Antibody substitutions against a BrnT family toxin

The starting design is an antibody Fv, a heavy and a light variable domain, and modelling finds no reliable way to seat it on its target, a bacterial toxin of the BrnT family. Structures and effects on binding are all computed, not measured, and may be mistaken.

Target: MNLIYNGFEWDKGNTDKSFLKHGVSCEEAEQIFGLDPFIFEDSKHSTLQEKRFIALGETISAKLLFIAFTLRKNLLRIISARPMSQKERTWHENQRKKESF

Starting design: VH: QVQLQQSGAELARPGASVKLSCKASGYTSTYDDSNWVKQRTGQGLEWIGEIMTLFDVTYYNEKFKGKATLTADKSSSTAYMQLSSLTSEDSAVYFCTRPLDSDTGDDAYFAYWGQGTLVTVSA VL: QAVVTQESALTTSPGETVTLTCRSSTGAITTSNHANWVQEKPDHLFTGLIGGTSNRLPGVPARFSGSLIGDKAALTITGAQTEDEAIYFCALVYVEYSVFGGGTKLTVL

Here is the predicted structure of the unmutated complex.
Amino acid sequence: MNLIYNGFEWDKGNTDKSFLKHGVSCEEAEQIFGLDPFIFEDSKHSTLQEKRFIALGETISAKLLFIAFTLRKNLLRIISARPMSQKERTWHENQRKKESF
Amino acid sequence: QVQLQQSGAELARPGASVKLSCKASGYTSTYDDSNWVKQRTGQGLEWIGEIMTLFDVTYYNEKFKGKATLTADKSSSTAYMQLSSLTSEDSAVYFCTRPLDSDTGDDAYFAYWGQGTLVTVSA
Amino acid sequence: QAVVTQESALTTSPGETVTLTCRSSTGAITTSNHANWVQEKPDHLFTGLIGGTSNRLPGVPARFSGSLIGDKAALTITGAQTEDEAIYFCALVYVEYSVFGGGTKLTVL
Repeated sequence: MNLIYNGFEWDKGNTDKSFLKHGVSCEEAEQIFGLDPFIFEDSKHSTLQEKRFIALGETISAKLLFIAFTLRKNLLRIISARPMSQKERTWHENQRKKESF
Repeated sequence: QVQLQQSGAELARPGASVKLSCKASGYTSTYDDSNWVKQRTGQGLEWIGEIMTLFDVTYYNEKFKGKATLTADKSSSTAYMQLSSLTSEDSAVYFCTRPLDSDTGDDAYFAYWGQGTLVTVSA
Repeated sequence: QAVVTQESALTTSPGETVTLTCRSSTGAITTSNHANWVQEKPDHLFTGLIGGTSNRLPGVPARFSGSLIGDKAALTITGAQTEDEAIYFCALVYVEYSVFGGGTKLTVL
């Protein structure tokens, strides 16, 4: 899935949330969107008014992240960011191997 | 509160198929993953398989490949298991079980359990 | 595939500390096996107790704890109570499959 967005939306409601909860900074979370992440629609949490998505990707420092996000007026709003689980890392590694070959 | 509600008891003939359901309520995880487990009378638990709906991945215990088919409906948080070509050895109680409902990517895979569905295959 | 072995039965008394163990045929159990512990009470009432080797699930009494002891996963009940009489299953979680042990019947007299 190719995303079109003009930047990130940060406010008081999401700026510190993932760092305080999971130790993932805003800067780390933004990085994965420039480094070819895997994107899924989160149909369980999407509405007609607001689609929600999941990104699985890697930071510049090779940190593996799971990010929930939405798009608002062509801005990317990160809802939460955390390290990948073991099953997520395994899936991600397998997909990257397929892309290499 | 997470609750897993399974479909009612099944009485089937040898060679038939049955389809069991397991509906989750109060479960908020994006993954919506389900495991299925078999328990024969007076015996332990056998893991049948796992369906991971976000990744569209299904894993099966080798013993149950060709016997069990796992599917899911994301919109209703309902998992299904079809058992085919039934024999008396398929008579058991079948459980669905789900991982802990957490956004931390935790390692609790059998946190919530359905009430079980009795399948009886008549001779 | 791994075979997971547990004690078939243990007996304890109220107030005593009892430890149930879980062993894998393929070698030492580590945190990478994500041992889970599940309690079965009559009639088919299953409750998750422990995930990820040592993480007590919400609502589980503090007397239940999980650990690794040598090559085994362990469930310890510190100060057993009569309501703890149940069957306890260990499960090991691998990437593409999971395996349950045979279960331990705990009697509290």

Numbering runs sequentially along each chain. Antibody residues are labelled heavy or light, and unlabelled residues are the toxin's. Each trial modifies the reference, the best design so far.

Trial 1 makes heavy Y27L in CDR-H1 and heavy F55M in CDR-H2, where the uncertain pose leaves the original contacts unknown. The pair is predicted to be neutral and is dropped. Heavy L27 grazes K44, and heavy M55 lies against F40, L56 and W91, a hydrophobic patch that suits methionine, though without overall gain.

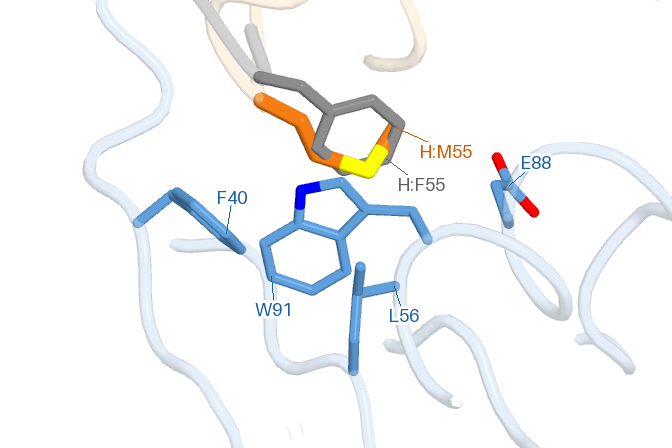
Heavy F55M beside F40, L56, E88 and W91, with the old side chain gray, the new one orange and target residues blue. In every panel, a dashed line is a polar contact in that particular model; the text counts only contacts that most of the models share.

Trial 2 combines heavy S102P in CDR-H3 with light H34E in CDR-L1, again with no dependable contacts beforehand. Predicted binding is stronger, and this becomes the reference. Heavy P102 only brushes R82, and light E34 does the same at Q86. Such slight contacts explain little, although proline may help by restricting the loop.

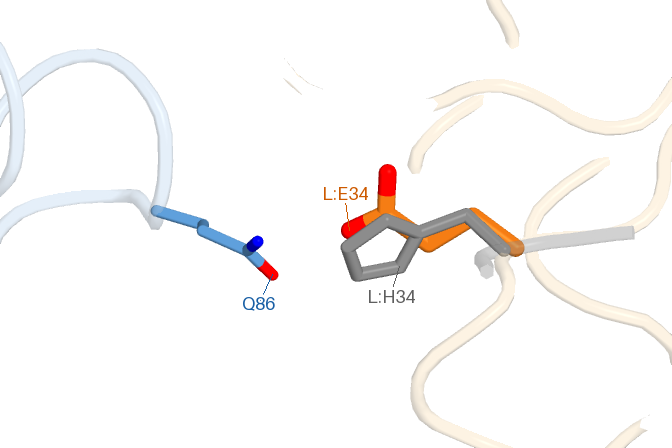
Light H34E near the target's Q86.

Trial 3 changes CDR-H3 with heavy D103E and heavy Y109L. The aspartate packs against R82 and forms a salt bridge with it, while the tyrosine rests on K87. Predicted binding is about the same, so the reference stands. The longer glutamate pairs with R52 instead, and the leucine still meets K87, apparently an even exchange.

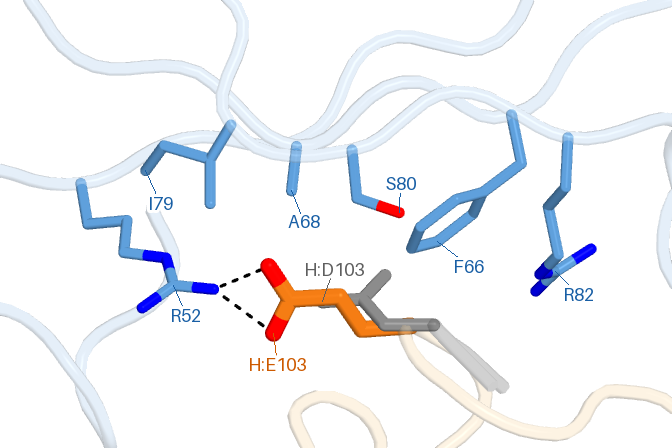
Heavy D103E among R52, F66, S80 and R82, with the old binder overlaid on the new pose.

In trial 4, heavy D103S removes the acid paired with R82, and light Y94L replaces a CDR-L3 tyrosine that skims K87. The effect is predicted to be neutral, and neither is kept. The serine makes only glancing contact with K21, H22 and R82, and the leucine stays marginal at K87. The R82 salt bridge seems dispensable.

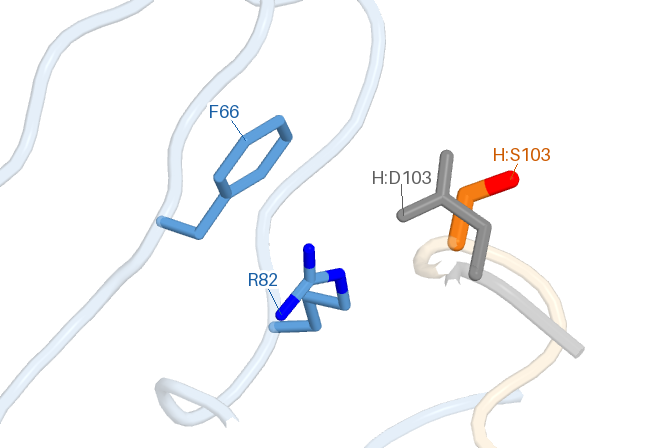
Heavy D103S near F66 and R82.

Trial 5 takes light Y94L, at the edge of K87, together with heavy L54K, which replaces a CDR-H2 leucine packed against F40. This is predicted to be strongly deleterious and is discarded. The complex no longer has a credible pose. Since light Y94L was tolerated in trial 4, suspicion falls on the lysine, which would bring a charge onto a hydrophobic surface.

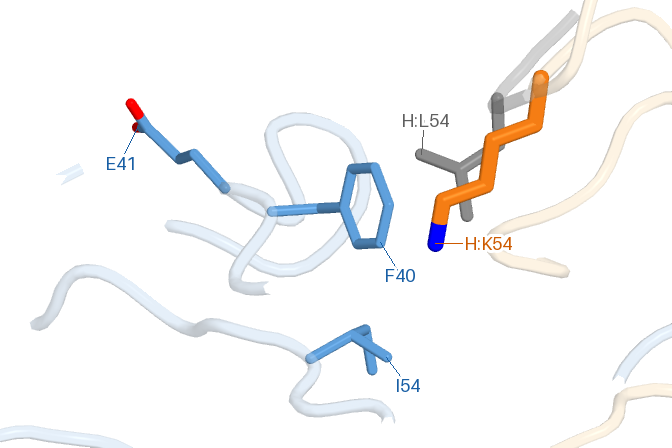
Heavy L54K beside the target's F40, E41 and I54.

Trial 6 is heavy S34A alone, at a CDR-H1 position with no lasting target contact. Predicted binding is essentially unchanged, and the serine stays. Alanine makes no contact either, so the hydroxyl appears to matter little.

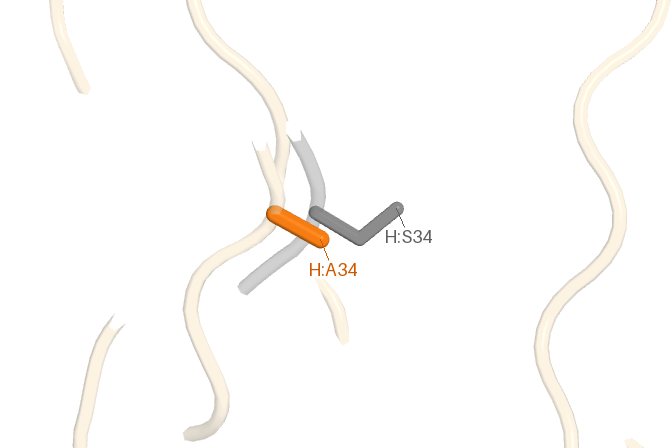
Heavy S34A, with no target residue close enough to draw.

Trial 7 pairs heavy F55N with light Y94F. The heavy phenylalanine sits against F40, L56, E88 and W91, whereas the light tyrosine hardly reaches K87. Predicted binding is much weaker, and the reference is retained. No dependable pose survives. Removing a peripheral hydroxyl is a small change, so the likelier cause is a polar asparagine that cannot cover the hydrophobic patch.

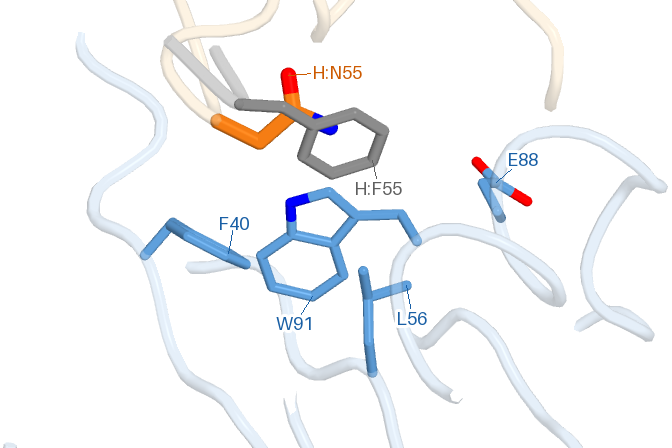
Heavy F55N with F40, L56, E88 and W91.

Trial 8 introduces heavy S29Q in CDR-H1 and heavy E50K in CDR-H2. The serine has a backbone hydrogen bond to K44, and the glutamate a salt bridge to K87. The combination is predicted to be highly deleterious and is not kept. Here too the pose becomes uncertain. Turning attraction to K87 into repulsion is a plausible cause, but the glutamine could also disturb its loop.

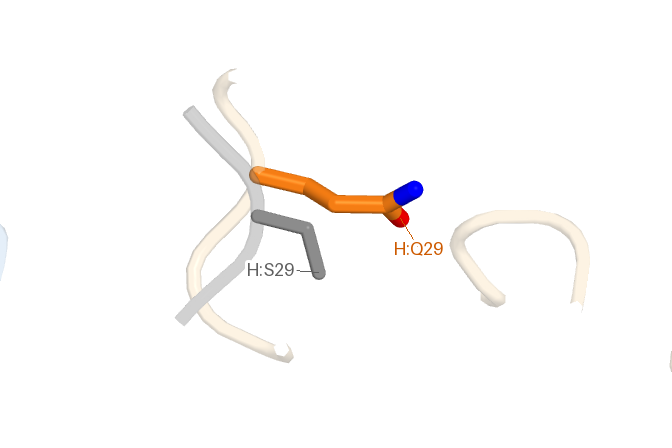
Heavy S29Q, with no target residue within drawing distance.

Trial 9 makes heavy T104S and heavy A108R, at CDR-H3 positions that have no consistent contact with the toxin. Predicted binding is much stronger, making this the new reference. Heavy S104 hydrogen-bonds to H22, while heavy R108 finds no steady partner. Nearby, heavy P102 now packs against R82 and S85, and heavy D107 hydrogen-bonds to S85. The loop seems to settle more closely on the target, though neither substitution can be credited alone.

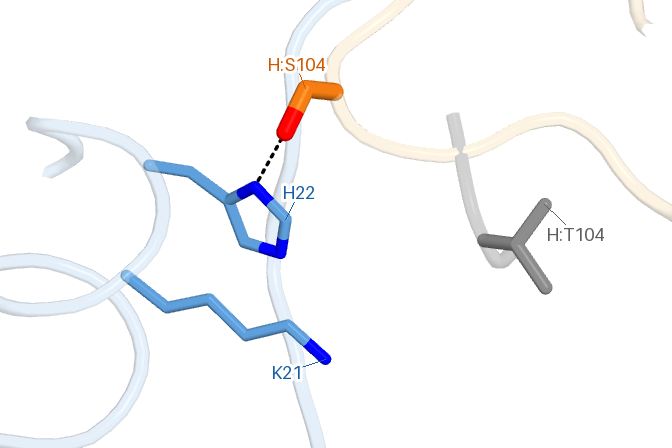
Heavy T104S near K21 and H22, with the old binder overlaid on the new pose.

In trial 10, heavy S104N replaces the serine bonded to H22, and light V93E a CDR-L3 valine that brushes Q86 and K87. Together they are predicted to be neutral, leaving the reference in place. Asparagine keeps the hydrogen bond and adds packing on H22, but the glutamate only grazes Q86. Light E34 gains packing on Q86 as light V95 loses it on T90, so the changes may cancel.

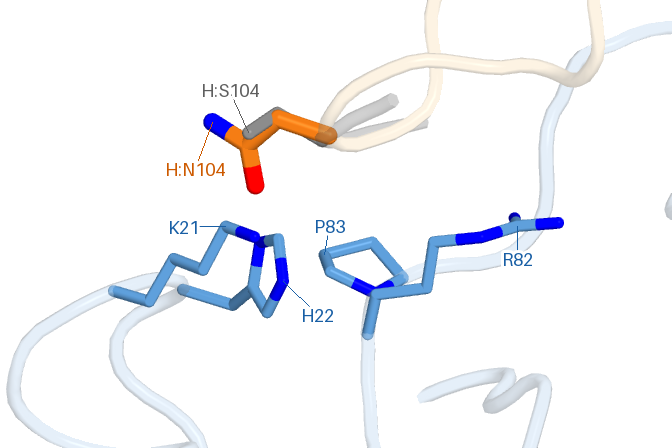
Heavy S104N with K21, H22, R82 and P83.

Trial 11 is heavy F55L by itself, replacing the ring that contacts F40, L56, E88 and W91. The substitution is predicted to be beneficial and is carried forward. Leucine keeps the packing on F40 and W91 and gains a backbone hydrogen bond to W91, although heavy D107 loses its bond to S85. A smaller hydrophobic side chain may let the loop approach W91 more favorably.

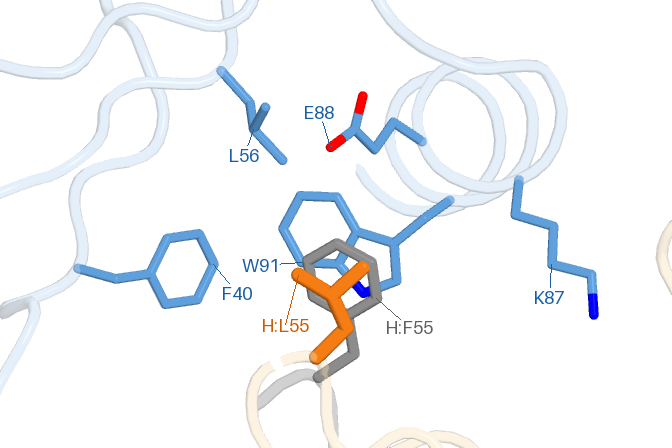
Heavy F55L among F40, L56, K87, E88 and W91.

Trial 12 tries heavy S104Q, at the H22 hydrogen bond, with light Y94W, on the fringe of K87. Predicted binding hardly moves, and both are set aside. Glutamine loses H22, and tryptophan remains peripheral. Heavy Y31 gives up contacts with F66 and E88, and heavy P102 with S85, while heavy Y27, E50 and L54 add contacts with K44, K87 and F66, respectively. The H22 bond appears to be replaceable.

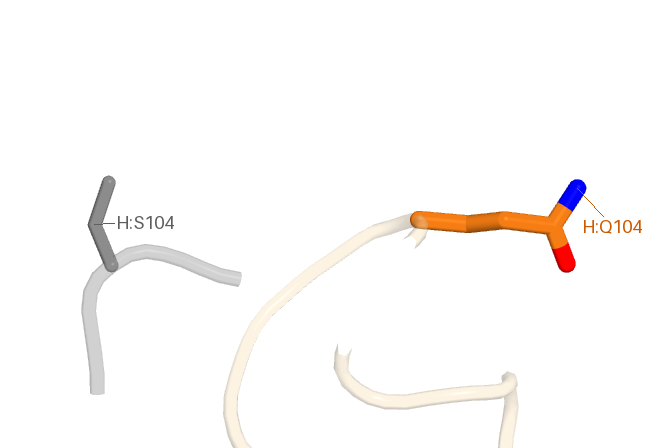
Heavy S104Q, with the old binder overlaid on the new pose and no target residue near enough to draw.

Trial 13 combines heavy Y27H with heavy L55I. The tyrosine just touches K44, and the leucine packs on F40 and W91, with its backbone bond to the latter. Predicted binding is far weaker, so the reference holds. Histidine still skims K44 and isoleucine keeps the packing, but the W91 bond disappears, and heavy D107 regains S85. Branching next to the backbone may fit poorly at heavy 55, although the histidine could share the blame.

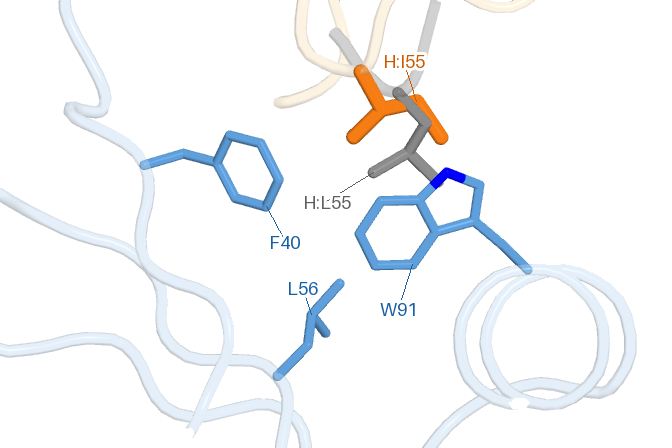
Heavy L55I against F40, L56 and W91.

Trial 14 makes heavy P102D and heavy Y109R in CDR-H3, where the proline packs against R82 and S85 and the tyrosine against K87. The pair is predicted to be beneficial and becomes the reference. The local contacts do not explain this: the aspartate has no steady partner, the arginine puts a like charge near K87, and heavy S104 loses H22. The gain may come from adjustments elsewhere, as heavy D33 forms a salt bridge with K87, light V95 packs against that lysine, and heavy Y27 makes a backbone hydrogen bond to K44.

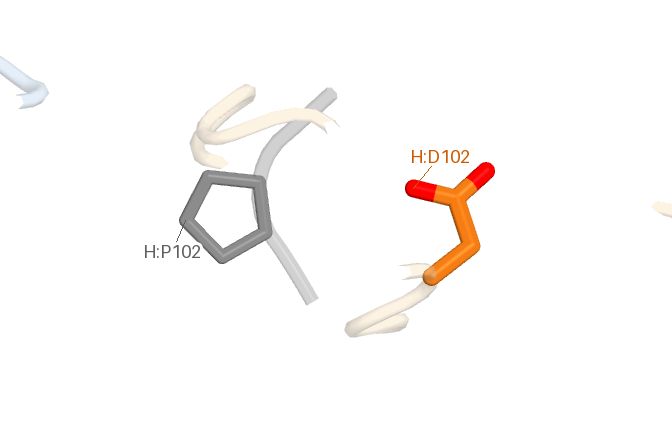
Heavy P102D, with the old binder overlaid on the new pose and no target residue in drawing range.

Trial 15 is the single substitution heavy R98S, at the base of CDR-H3, where the arginine's positive charge lies close to K44. Predicted binding is weaker, and the arginine stays. Serine makes no lasting contact. Heavy D103 gains K21 and S80 as partners, but heavy Y27 loses its bond to K44, and heavy T30 its bond and packing with D42. The arginine probably helps hold CDR-H1 in position, which would outweigh the repulsion.

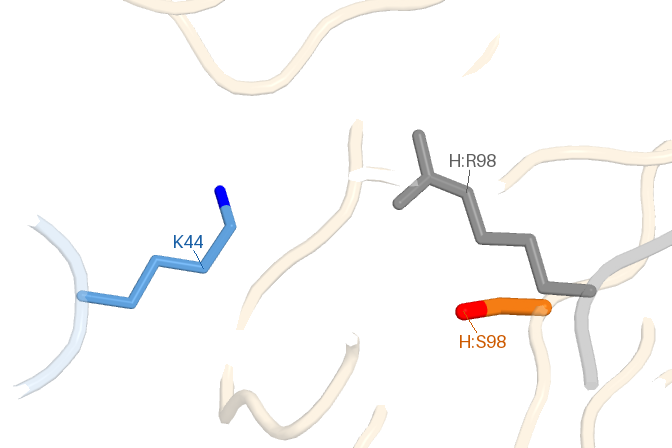
Heavy R98S near the target's K44.

Trial 16 brings heavy D33L in CDR-H1 together with heavy V57I in CDR-H2. The aspartate forms a salt bridge with K87, and the valine lightly touches W91. The result is predicted to be strongly deleterious and is dropped. Both new side chains pack on K87, the isoleucine also on W91, and heavy L55 reaches L56, but heavy M52 and light V95 lose their K87 contacts. Hydrophobic packing seems a poor replacement for an acid beside this lysine, though crowding by the isoleucine may contribute.

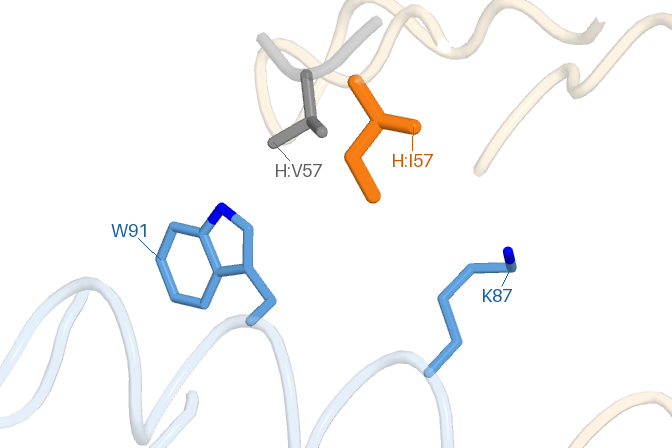
Heavy V57I beside K87 and W91.

Trial 17 makes heavy Y31M and heavy L55M. The CDR-H1 tyrosine packs against I54, F66 and E88 and hydrogen-bonds to E88, while the leucine covers F40 and W91 and has its backbone bond to W91. Predicted binding weakens, and neither is kept. Heavy M31 retains F66 and E88 packing but loses I54 and the hydrogen bond. Heavy M55 adds L56 but loses the W91 bond. Either loss could be responsible, and a new salt bridge from heavy D107 to K87 does not make up the difference.

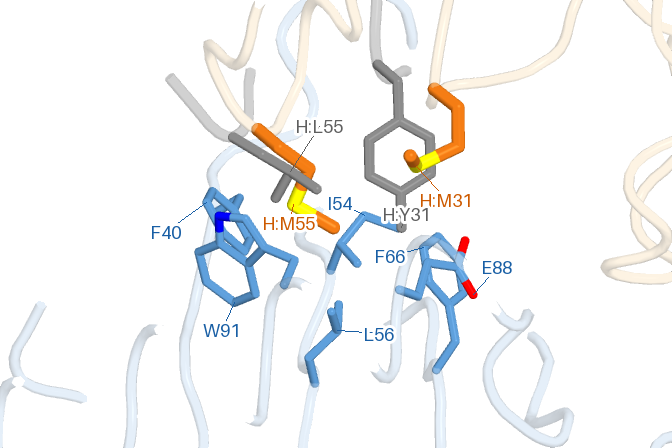
Heavy Y31M and L55M with the target's F40, I54, L56, F66, E88 and W91.

The best design overall comes from trial 14, with a confidently modelled interface and much stronger predicted binding than the start. It carries heavy F55L, S102D, T104S, A108R and Y109R, and light H34E.

Final design: VH: QVQLQQSGAELARPGASVKLSCKASGYTSTYDDSNWVKQRTGQGLEWIGEIMTLLDVTYYNEKFKGKATLTADKSSSTAYMQLSSLTSEDSAVYFCTRPLDDDSGDDRRFAYWGQGTLVTVSA VL: QAVVTQESALTTSPGETVTLTCRSSTGAITTSNEANWVQEKPDHLFTGLIGGTSNRLPGVPARFSGSLIGDKAALTITGAQTEDEAIYFCALVYVEYSVFGGGTKLTVL

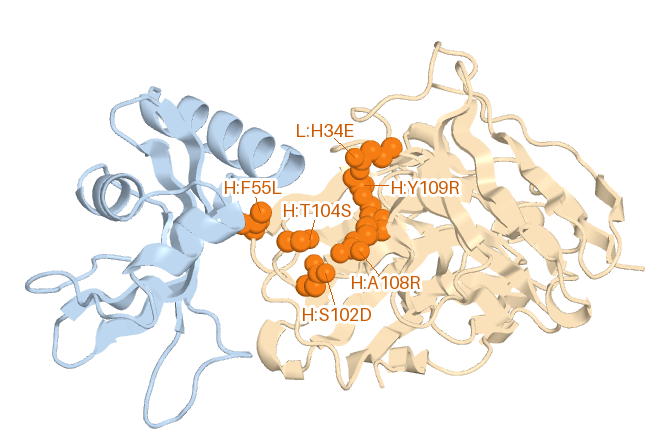
The final complex, with the target pale blue, the binder pale orange and side chains that differ from the start as orange spheres.

Against this toxin, the predictions favor an interface carried mainly by CDR-H1 and CDR-H2. The strand residues F40, I54 and F66, together with helical W91, call for hydrophobic cover. Leucines at heavy 54 and 55 supply it, as does a tyrosine at heavy 31 whose hydroxyl can also reach E88. K87 favors acids at heavy 33 and 50, with heavy M52 and light V95 packing alongside. The loop bearing D42 and K44 takes polar partners: heavy T30 at D42, and at K44 a salt bridge from heavy D32 and hydrogen bonds from heavy Y27, S29 and framework S77. Heavy R98 is worth keeping despite its charge.

There is more latitude at heavy 103, heavy 104 and light 94, and CDR-H3 changes can improve predicted binding without making direct contacts. The predictions argue against charged or polar side chains at heavy 54 and 55, isoleucine or methionine in place of heavy L55, and removing or reversing the acids around K87, although each of these warnings rests on paired substitutions.